# Side-chain replacements in a nanobody against GPW/gp25

The target was GPW/gp25 from Alphaproteobacteria: MDRNDGQPLKGWPHVQQSIAVILMTPIGSRVMRRDFGSEVPLLIDRPMTSQVVLALYAAVADALARWEPRFRLVGVQMAQPTASGAITIRVRGEYQGDIVDTDVEMT

The starting binder was this nanobody, numbered sequentially along its chain: QVQLQESGGGLVQAGGSLRLSCVASGRTISNDIVVWFRQAPGKERKFVAAILRDDTLYAESVKGRFTISRDNAKNTVHLQMNSLKPEDTAVYYCHSYDQRAPYAYWGKGTQVTVSS

Predicted starting complex, target first:
């Protein structure tokens, strides 16, 4: 079956939830699994210099490769903070042959 | 329309060197994040190295052995791979991404095989 024909993506809601949890969880913050999570929470309030952009992309890529291998990262965008200070990271990737997006609200 | 073409792969003995090139056509990649990934048979793609302008980042497994660089005049990114190990055997993919316009492009990959 050609996934490009618009067939439903099985398991995508679970993968979306997994991505959100992985990216929102600072490494070292879980008592039972101290290596779980990502370095993303340490990066989201820093100025978006080229070095921070690269670090953000690598942090997302490493965390998802380790903890959500069903999803292959293609891109990451960080939106400007809202008036409340909330930041959304849009994560784009390949899942079951299709390009998909999911937004992760940090904090 | 946009194409990334990797080259420079091949068979090399452990301890040897290879230089990979990723040449872009159809867009200028000088302001893109350009990333090398690799994929060994039966395994997931893994991050190797990235460059944005003059800033670089490396996976721990290749740090000190691999160097990513950019030649903007040729719209090309290179990956210099030194002190190669059999565990570096993989297909290496070039990936280009512009954060401001969320389009990403992949090359077809180039095979690197490191014999012991």
């Amino acid at each position: 079956m050609d996934r490009n024909d618009g067939q439903p993506l099985k398991g995508w809601p679970h993968v979306q939830q997994s991505i959100a949890v992985i990216l929102m969880t600072p490494i070292g913050s879980r008592v039972m699994r101290r290596d779980f999570g990502s370095e993303v929470p340490l990066l989201i309030d820093r100025p978006m210099t080229s070095q921070v952009v690269l670090a953000l992309y690598a942090a997302v890529a490493d965390a998802l490769a380790r903890w959500e291998p069903r999803f292959r990262l293609v891109g990451v965008q960080m939106a400007q903070p809202t008036a409340s200070g909330a930041i959304t990271i849009r994560v784009r990737g390949e899942y079951q042959g299709d390009i998909v997006d999911t937004d992760v609200e940090m904090t | 329309q946009v194409q990334l073409q990797e080259s420079g792969g091949g068979l090399v003995q452990a301890g040897g060197s290879l230089r990979l090139s990723c040449v872009a056509s159809g867009r200028t990649i000088s302001n893109d994040i350009v990333v090398w990934f690799r994929q060994a048979p039966g395994k997931e793609r893994k991050f190797v190295a990235a460059i944005l302008r003059d800033d670089t980042l490396y996976a721990e497994s290749v740090k000190g052995r691999f160097t990513i660089s950019r030649d903007n005049a040729k719209n090309t990114v290179h990956l210099q791979m030194n002190s190669l190990k059999p565990e570096d055997t993989a297909v290496y993919y070039c990936h280009s991404y512009d954060q401001r316009a969320p389009y990403a492009y992949w090359g077809k990959g180039t095979q690197v095989t490191v014999s012991s």

All structures and effects on binding described here were predicted by computation, and none was measured.

## 1. A50K

The A50K mutant was predicted to bind the target far less avidly than the starting design. Ala50, in the binder's CDR2, had only grazed target Leu54, and with lysine there the binder could not be placed reliably. A long, charged side chain probably fitted poorly beside this hydrophobic helix residue. The starting sequence remained the working design.

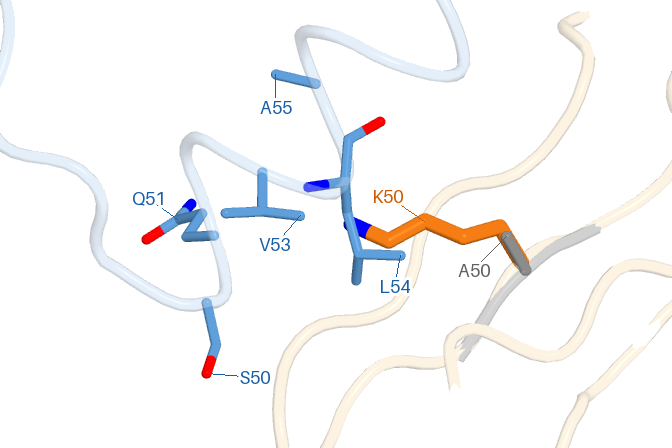
A50K laid onto the earlier pose, with the old side chain in gray, the new one in orange, and target Ser50, Gln51, Val53, Leu54 and Ala55 in blue. Only one of the repeated predictions is pictured each time, with dashes for its possible hydrogen bonds; the text counts only contacts that most of the models share.

## 2. Q99N

Against the target, the Q99N form performed better than the working design in the predictions. In CDR3, Gln99 had rested against target Val53 and hydrogen-bonded through its backbone to Gln77. Asparagine, a methylene shorter, only brushed target Val53, Val76, Gln77 and Met78.

The gain may have arisen in the framework, where binder Phe37 met target Val74, and binder Arg45 exchanged a like-charge approach to target Arg72 for a salt bridge with Glu94. Some packing on target Tyr57 and Ala58 was lost. Q99N was carried forward.

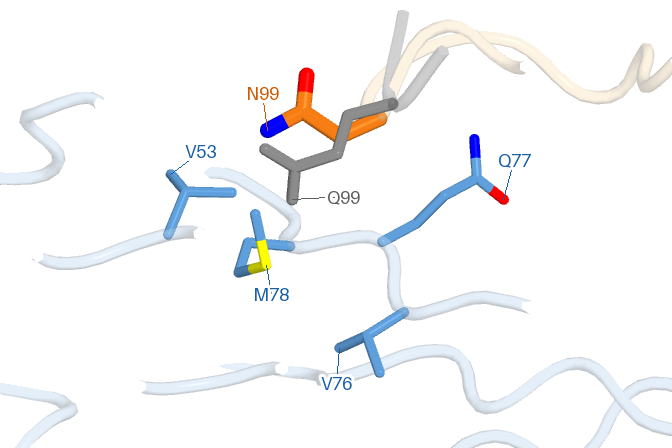
Q99N with target Val53, Val76, Gln77 and Met78.

## 3. Y103K and A104E

The variant with Y103K and A104E was expected to lose much of the working design's affinity. Both CDR3 residues had lightly touched target Arg92. Lys103 found no stable partner, while Glu104 lay against target Val74, which lost its contact with binder Phe37. A carboxylate on a hydrophobic surface may have been costly, but the effects of the two replacements could not be separated.

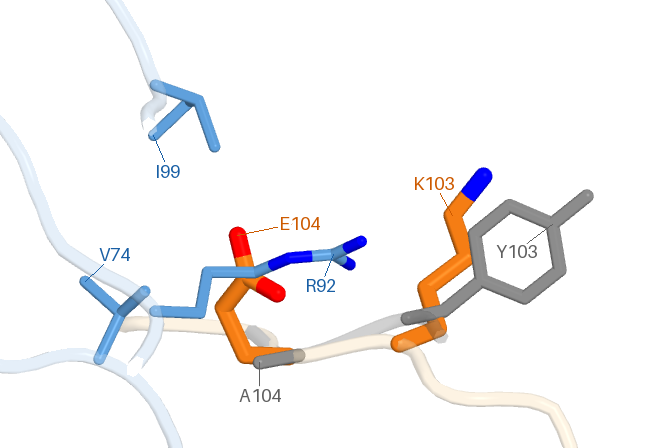
Y103K and A104E with target Val74, Arg92 and Ile99, the old binder laid onto the new pose.

## 4. D98N

As modelled, the D98N variant engaged the target less strongly than the working design did. The backbone of Asp98, in CDR3, had hydrogen-bonded to target Gln77, whereas Asn98 held no lasting contact. The binder shifted, and its Arg45 lost the salt bridge to target Glu94. Since asparagine is close to aspartate in shape, the negative charge may have mattered.

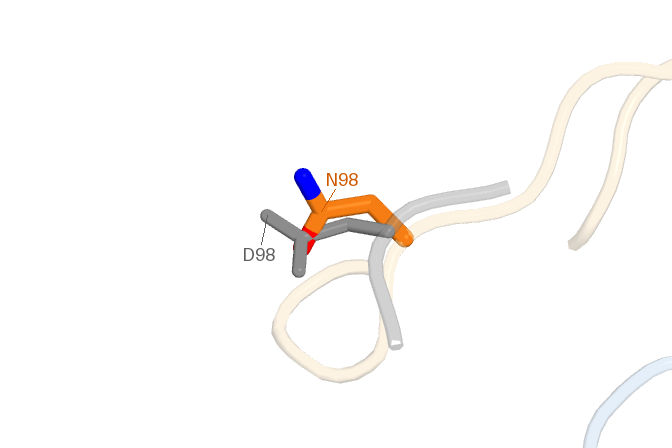
D98N, with the old binder laid onto the new pose and no target residue near enough to draw.

## 5. Y97F and R100S

The predicted effect of Y97F with R100S on affinity was detrimental. In CDR3, Tyr97 had lain along target Gly75 and Val76 and hydrogen-bonded to the Val76 backbone. Phenylalanine, lacking the hydroxyl, lost that bond and sat against target Tyr57 and Gly75 in a shifted pose. Binder position 100 merely traded a faint contact with target Met78 for one with Gln77. The missing hydroxyl was a plausible cause, though this design did not isolate it.

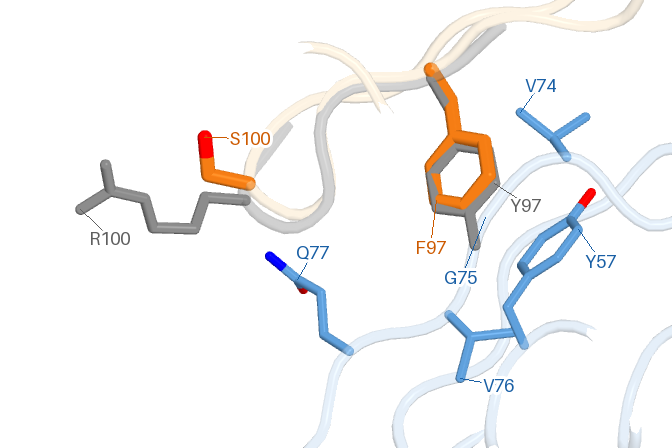
Y97F and R100S with target Tyr57, Val74, Gly75, Val76 and Gln77, the old binder laid onto the new pose.

## 6. D98T

The prediction was that D98T, if tested, would come out far behind the working design. Like asparagine, threonine at this CDR3 position lost the backbone hydrogen bond to target Gln77 and made no steady contact in its place. Its branching close to the main chain may have distorted the loop, adding to the cost of removing the charge.

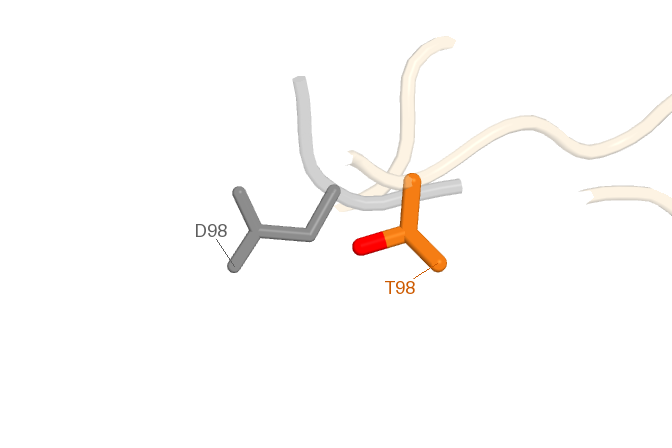
D98T, with no target residue close enough to show.

## 7. D98P

The D98P mutant was expected to bind far less avidly than the working design. The bond from the CDR3 backbone to target Gln77 vanished again, and the binder moved, taking its Phe37 from target Val74 to Ala61 and breaking the salt bridge to target Glu94. Proline has no amide hydrogen and restricts the main chain, and either property could have disturbed the loop.

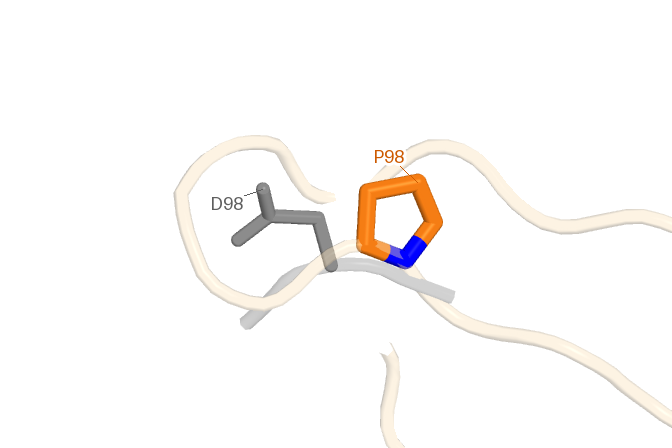
D98P, with the old binder laid onto the new pose and no target residue within drawing range.

## 8. R53T

Against the target, the R53T form was computed to perform far worse than the working design. Arginine and threonine at this CDR2 position both just skimmed target Ser50, so local contacts did not explain the drop. Farther away, the binder's Arg45 left target Glu94 as the pose shifted and came back near the like-charged Arg72, which may have contributed.

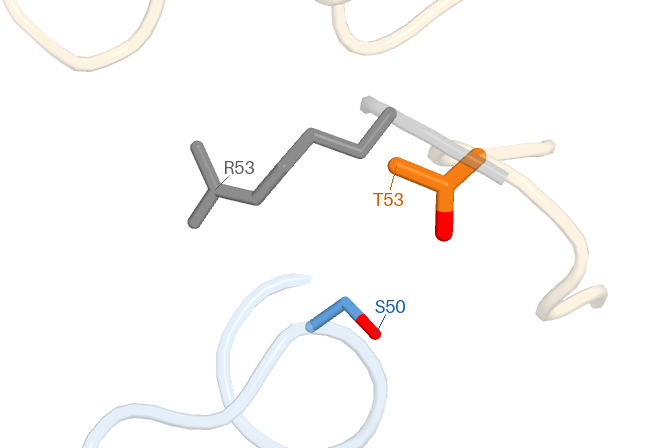
R53T beside target Ser50.

## 9. D55N

The D55N variant was predicted to suffer a large loss of affinity. Asp55, in CDR2, had nestled against target Ser50 and Gln51, hydrogen-bonding to the serine and to the Gln51 backbone. With asparagine, no dependable pose emerged. These target residues lie at the start of a helix, where exposed backbone amides generally favor a carboxylate, so a neutral side chain was probably a poor substitute.

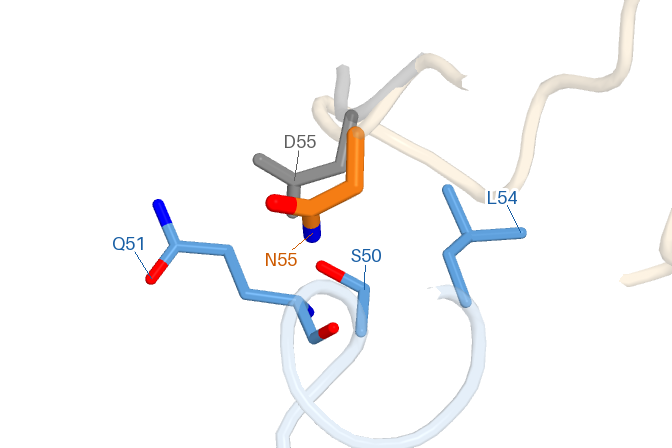
D55N laid onto the earlier pose, with target Ser50, Gln51 and Leu54.

## 10. D98Y

In the predictions, the D98Y variant engaged the target less strongly than the working design did. Tyr98 kept the backbone hydrogen bond to target Gln77, so loss of that bond could not account for every result at this binder position. Asparagine, threonine, proline and tyrosine all removed the carboxylate, suggesting that aspartate itself helped, perhaps by organizing CDR3.

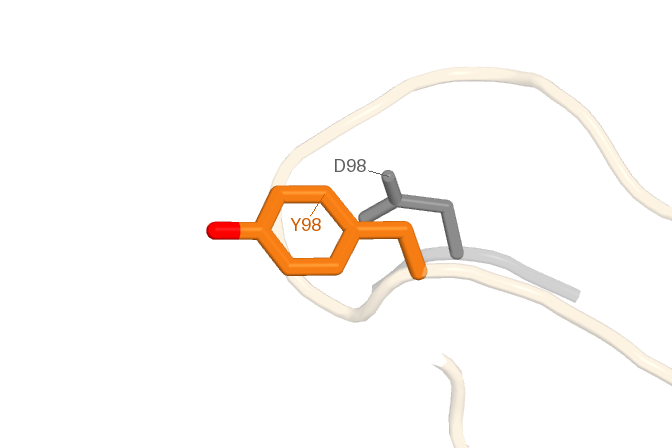
D98Y, with no target residue near enough to appear.

## 11. R53N

The computed effect of R53N on affinity was detrimental. Asn53 retained the glancing contact of CDR2 with target Ser50, but binder Glu44 left target Arg72 and binder Arg45 lost its salt bridge. Both neutral replacements of Arg53 had now fared poorly, so its charge or length may have supported the interface indirectly.

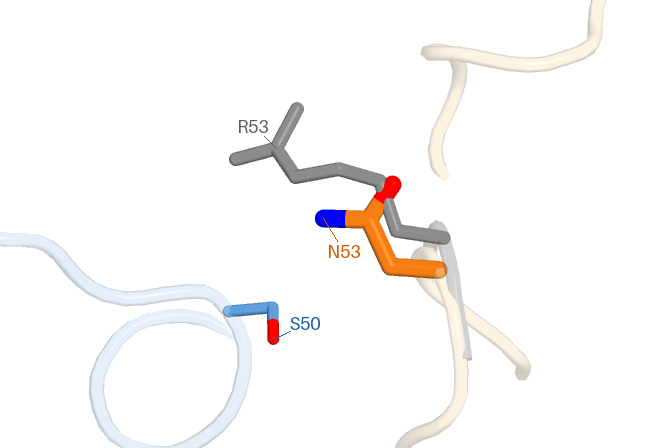
R53N beside target Ser50.

## 12. I33P and Y97F

If tested, the design with I33P and Y97F was expected to finish behind the working design. Ile33, in CDR1, had leaned on target Val53, while proline made no consistent contact. Binder Phe97 again met target Tyr57 and Gly75 without bonding to Val76, and backbone bonds from CDR3 to target Gln77 also disappeared. Suspicion of Y97F grew, although in both designs it had come with another replacement.

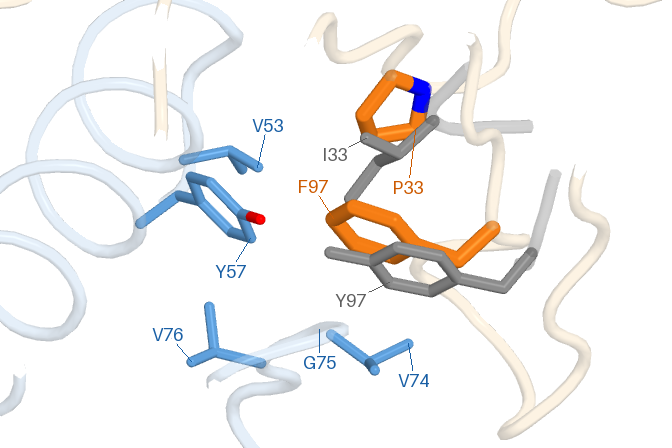
I33P and Y97F with target Val53, Tyr57, Val74, Gly75 and Val76.

## 13. P102F

The P102F mutant was predicted to bind more avidly than the working design. Pro102, in CDR3, had offered only a backbone hydrogen bond to target Arg92. Phenylalanine kept it and spread across target Gly75, Val76, Gln77, Arg90 and Arg92. Glycine leaves a strand's surface open, and the ring probably filled that space between longer side chains.

The pose shifted, bringing binder Ile33 and Val35 onto target Tyr57 and binder Phe37 onto target Ala61. The salt bridge to target Glu94 was lost, so it was evidently dispensable here. P102F joined Q99N in the working design.

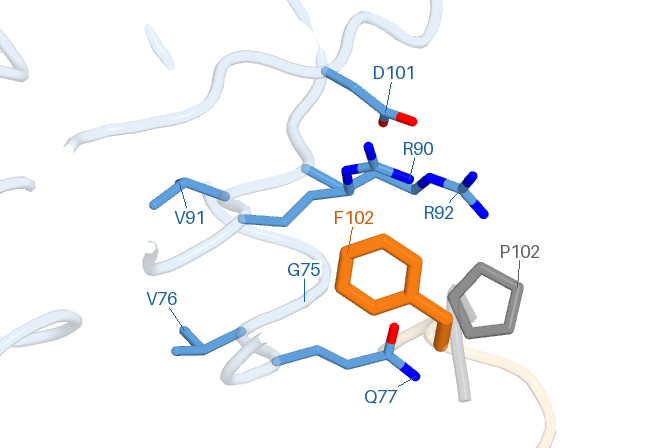
P102F with target Gly75 to Gln77, Arg90 to Arg92 and Asp101, the old binder laid onto the new pose.

## 14. Y97L

Against the target, the modelled Y97L form performed far worse than the working design. Binder Tyr97 had spanned target Tyr57 on the helix and Val74 and Gly75 on the strand, while hydrogen-bonding to the Val76 backbone. Leucine reached only Tyr57. This replacement isolated position 97 and suggested that linking helix to strand required the ring's reach, probably helped by its hydroxyl.

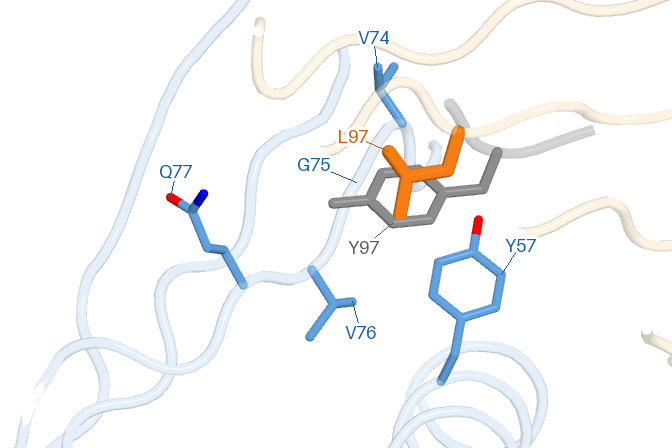
Y97L with target Tyr57, Val74, Gly75, Val76 and Gln77.

## 15. F102Y

The F102Y variant was expected to keep roughly the affinity of the working design. Tyrosine preserved this CDR3 ring's packing and added hydrogen bonds to target Asp101 and the backbone of target Arg90, while binder Asn99 lost a backbone bond to target Gln77. The new bonds may only have offset that loss and the cost of stripping water from the hydroxyl. Phe102 was retained.

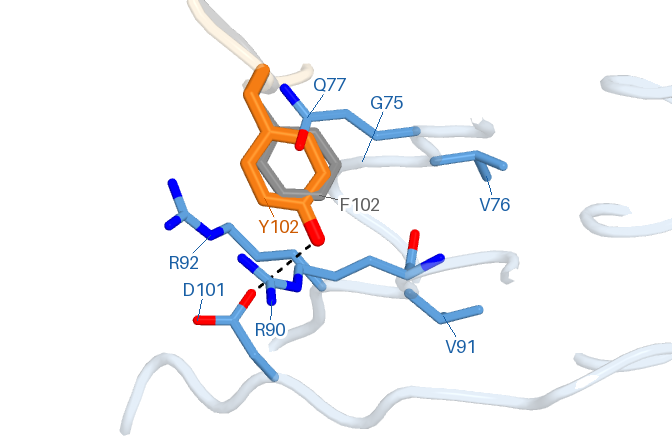
F102Y with target Gly75 to Gln77, Arg90 to Arg92 and Asp101.

## 16. V35P and L52M

The variant with V35P and L52M was computed to engage the target less strongly than the working design did. In CDR1, the packing of Val35 against target Tyr57 dwindled to a light touch with proline. In CDR2, Met52 kept leucine's contacts with target Val53 and Leu54 but lost Ser50. Either replacement could have loosened the fit against the helix.

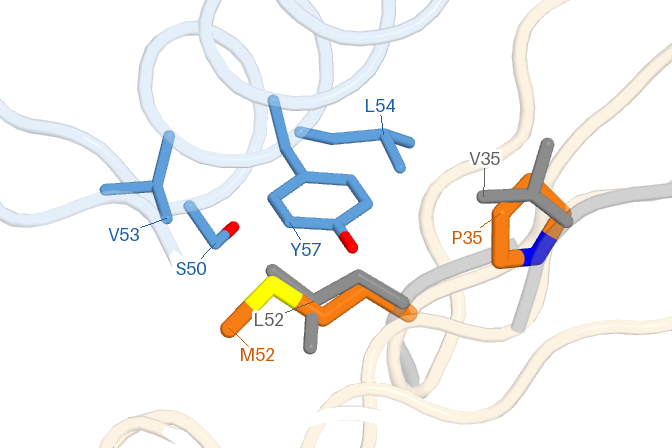
V35P and L52M with target Ser50, Val53, Leu54 and Tyr57.

## 17. I51N and L52P

The expected effect of I51N with L52P on affinity was severely detrimental. In CDR2, Ile51 had scarcely reached target Leu54, whereas Leu52 had covered target Ser50, Val53 and Leu54. The variant could not be positioned with confidence. Ile51 usually faces a nanobody's core, so a polar residue there and a proline next door could each have deformed the loop.

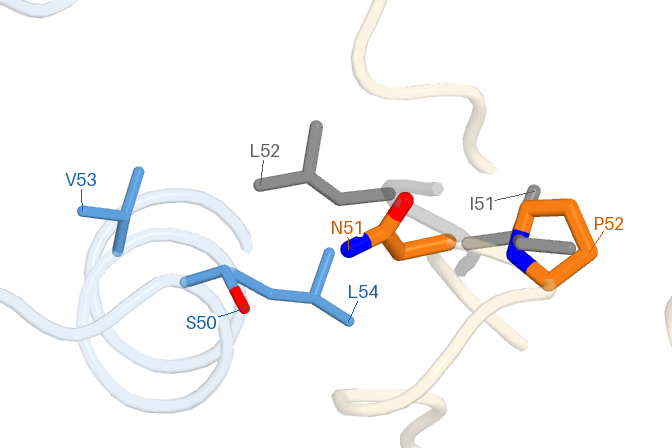
I51N and L52P laid onto the earlier pose, with target Ser50, Val53 and Leu54.

## 18. D54F and L57T

If tested, the design with D54F and L57T was predicted to come out ahead of the working design. In CDR2, neither Asp54 nor Phe54 held a steady target contact, and Thr57 rested on target Leu54 as leucine had, so local contacts left the gain unexplained.

Elsewhere, binder Arg45 gained packing on target Arg72 and a hydrogen bond to the Phe71 backbone, and binder Asp55 regained its bond to the target's Gln51 backbone. Other contacts lapsed, including that of binder Ala50 with target Leu54. Neither replacement could be credited alone, and both were carried forward.

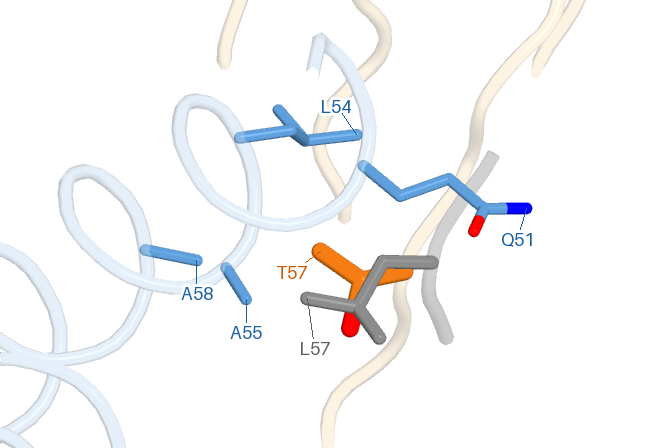
L57T with target Gln51, Leu54, Ala55 and Ala58.

## 19. T57Q

The T57Q mutant was expected to bind about as well as the working design. The longer glutamine extended this CDR2 contact from target Leu54 to Ala55 and Ala58. Its wider reach brought no clear benefit, perhaps because ordering a flexible, polar side chain carries a cost. Thr57 stayed.

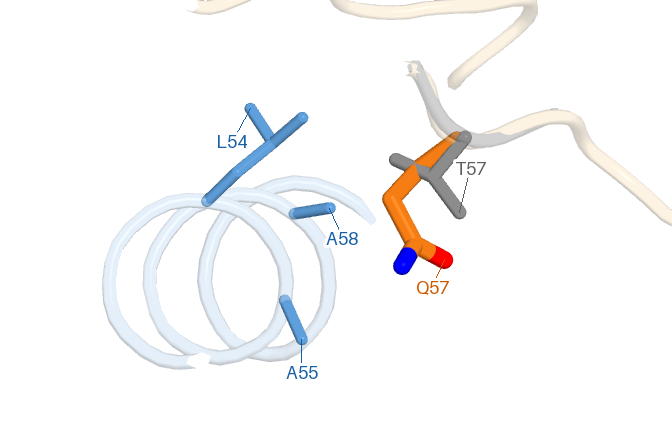
T57Q with target Leu54, Ala55 and Ala58.

## The final design and what the predictions favored

The best design overall carried D54F, L57T, Q99N and P102F. It was predicted to bind far better than the starting nanobody, and its interface was modelled with confidence.

Its sequence was: QVQLQESGGGLVQAGGSLRLSCVASGRTISNDIVVWFRQAPGKERKFVAAILRFDTTYAESVKGRFTISRDNAKNTVHLQMNSLKPEDTAVYYCHSYDNRAFYAYWGKGTQVTVSS

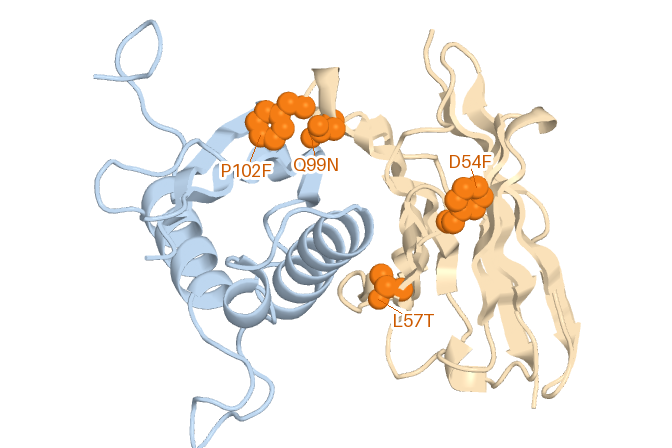
The final complex, with the target in pale blue, the binder in pale orange, and the side chains introduced by D54F, L57T, Q99N and P102F as orange spheres.

Along the target's strands, the predictions favored aromatic residues in CDR3: tyrosine at 97, reaching the backbone of target Val76, and phenylalanine or tyrosine at 102, covering the patch around target Gly75 and Arg92. Between them, aspartate was preferred at 98, and asparagine over glutamine at 99. Binder Tyr103 and Ala104 gave target Val74 uncharged neighbors.

Along the target's helix, the favored binder had a small Ala50, hydrophobic Ile33, Val35 and Leu52, and the Asp55 carboxylate near target Ser50 and Gln51. Arginine was preferred at binder position 53 despite its minimal contact. Threonine and glutamine served about equally at 57, both alongside Phe54. Binder Phe37, Glu44, Arg45, Phe47, His95 and Trp106 completed the interface but were never varied.

The predictions argued against lysine at binder position 50, leucine at 97, and removing the charge at 53, 55 or 98. On the less certain evidence of paired replacements, they also disfavored phenylalanine at 97, charges at 103 and 104, asparagine at 51, and proline at 33, 35 or 52.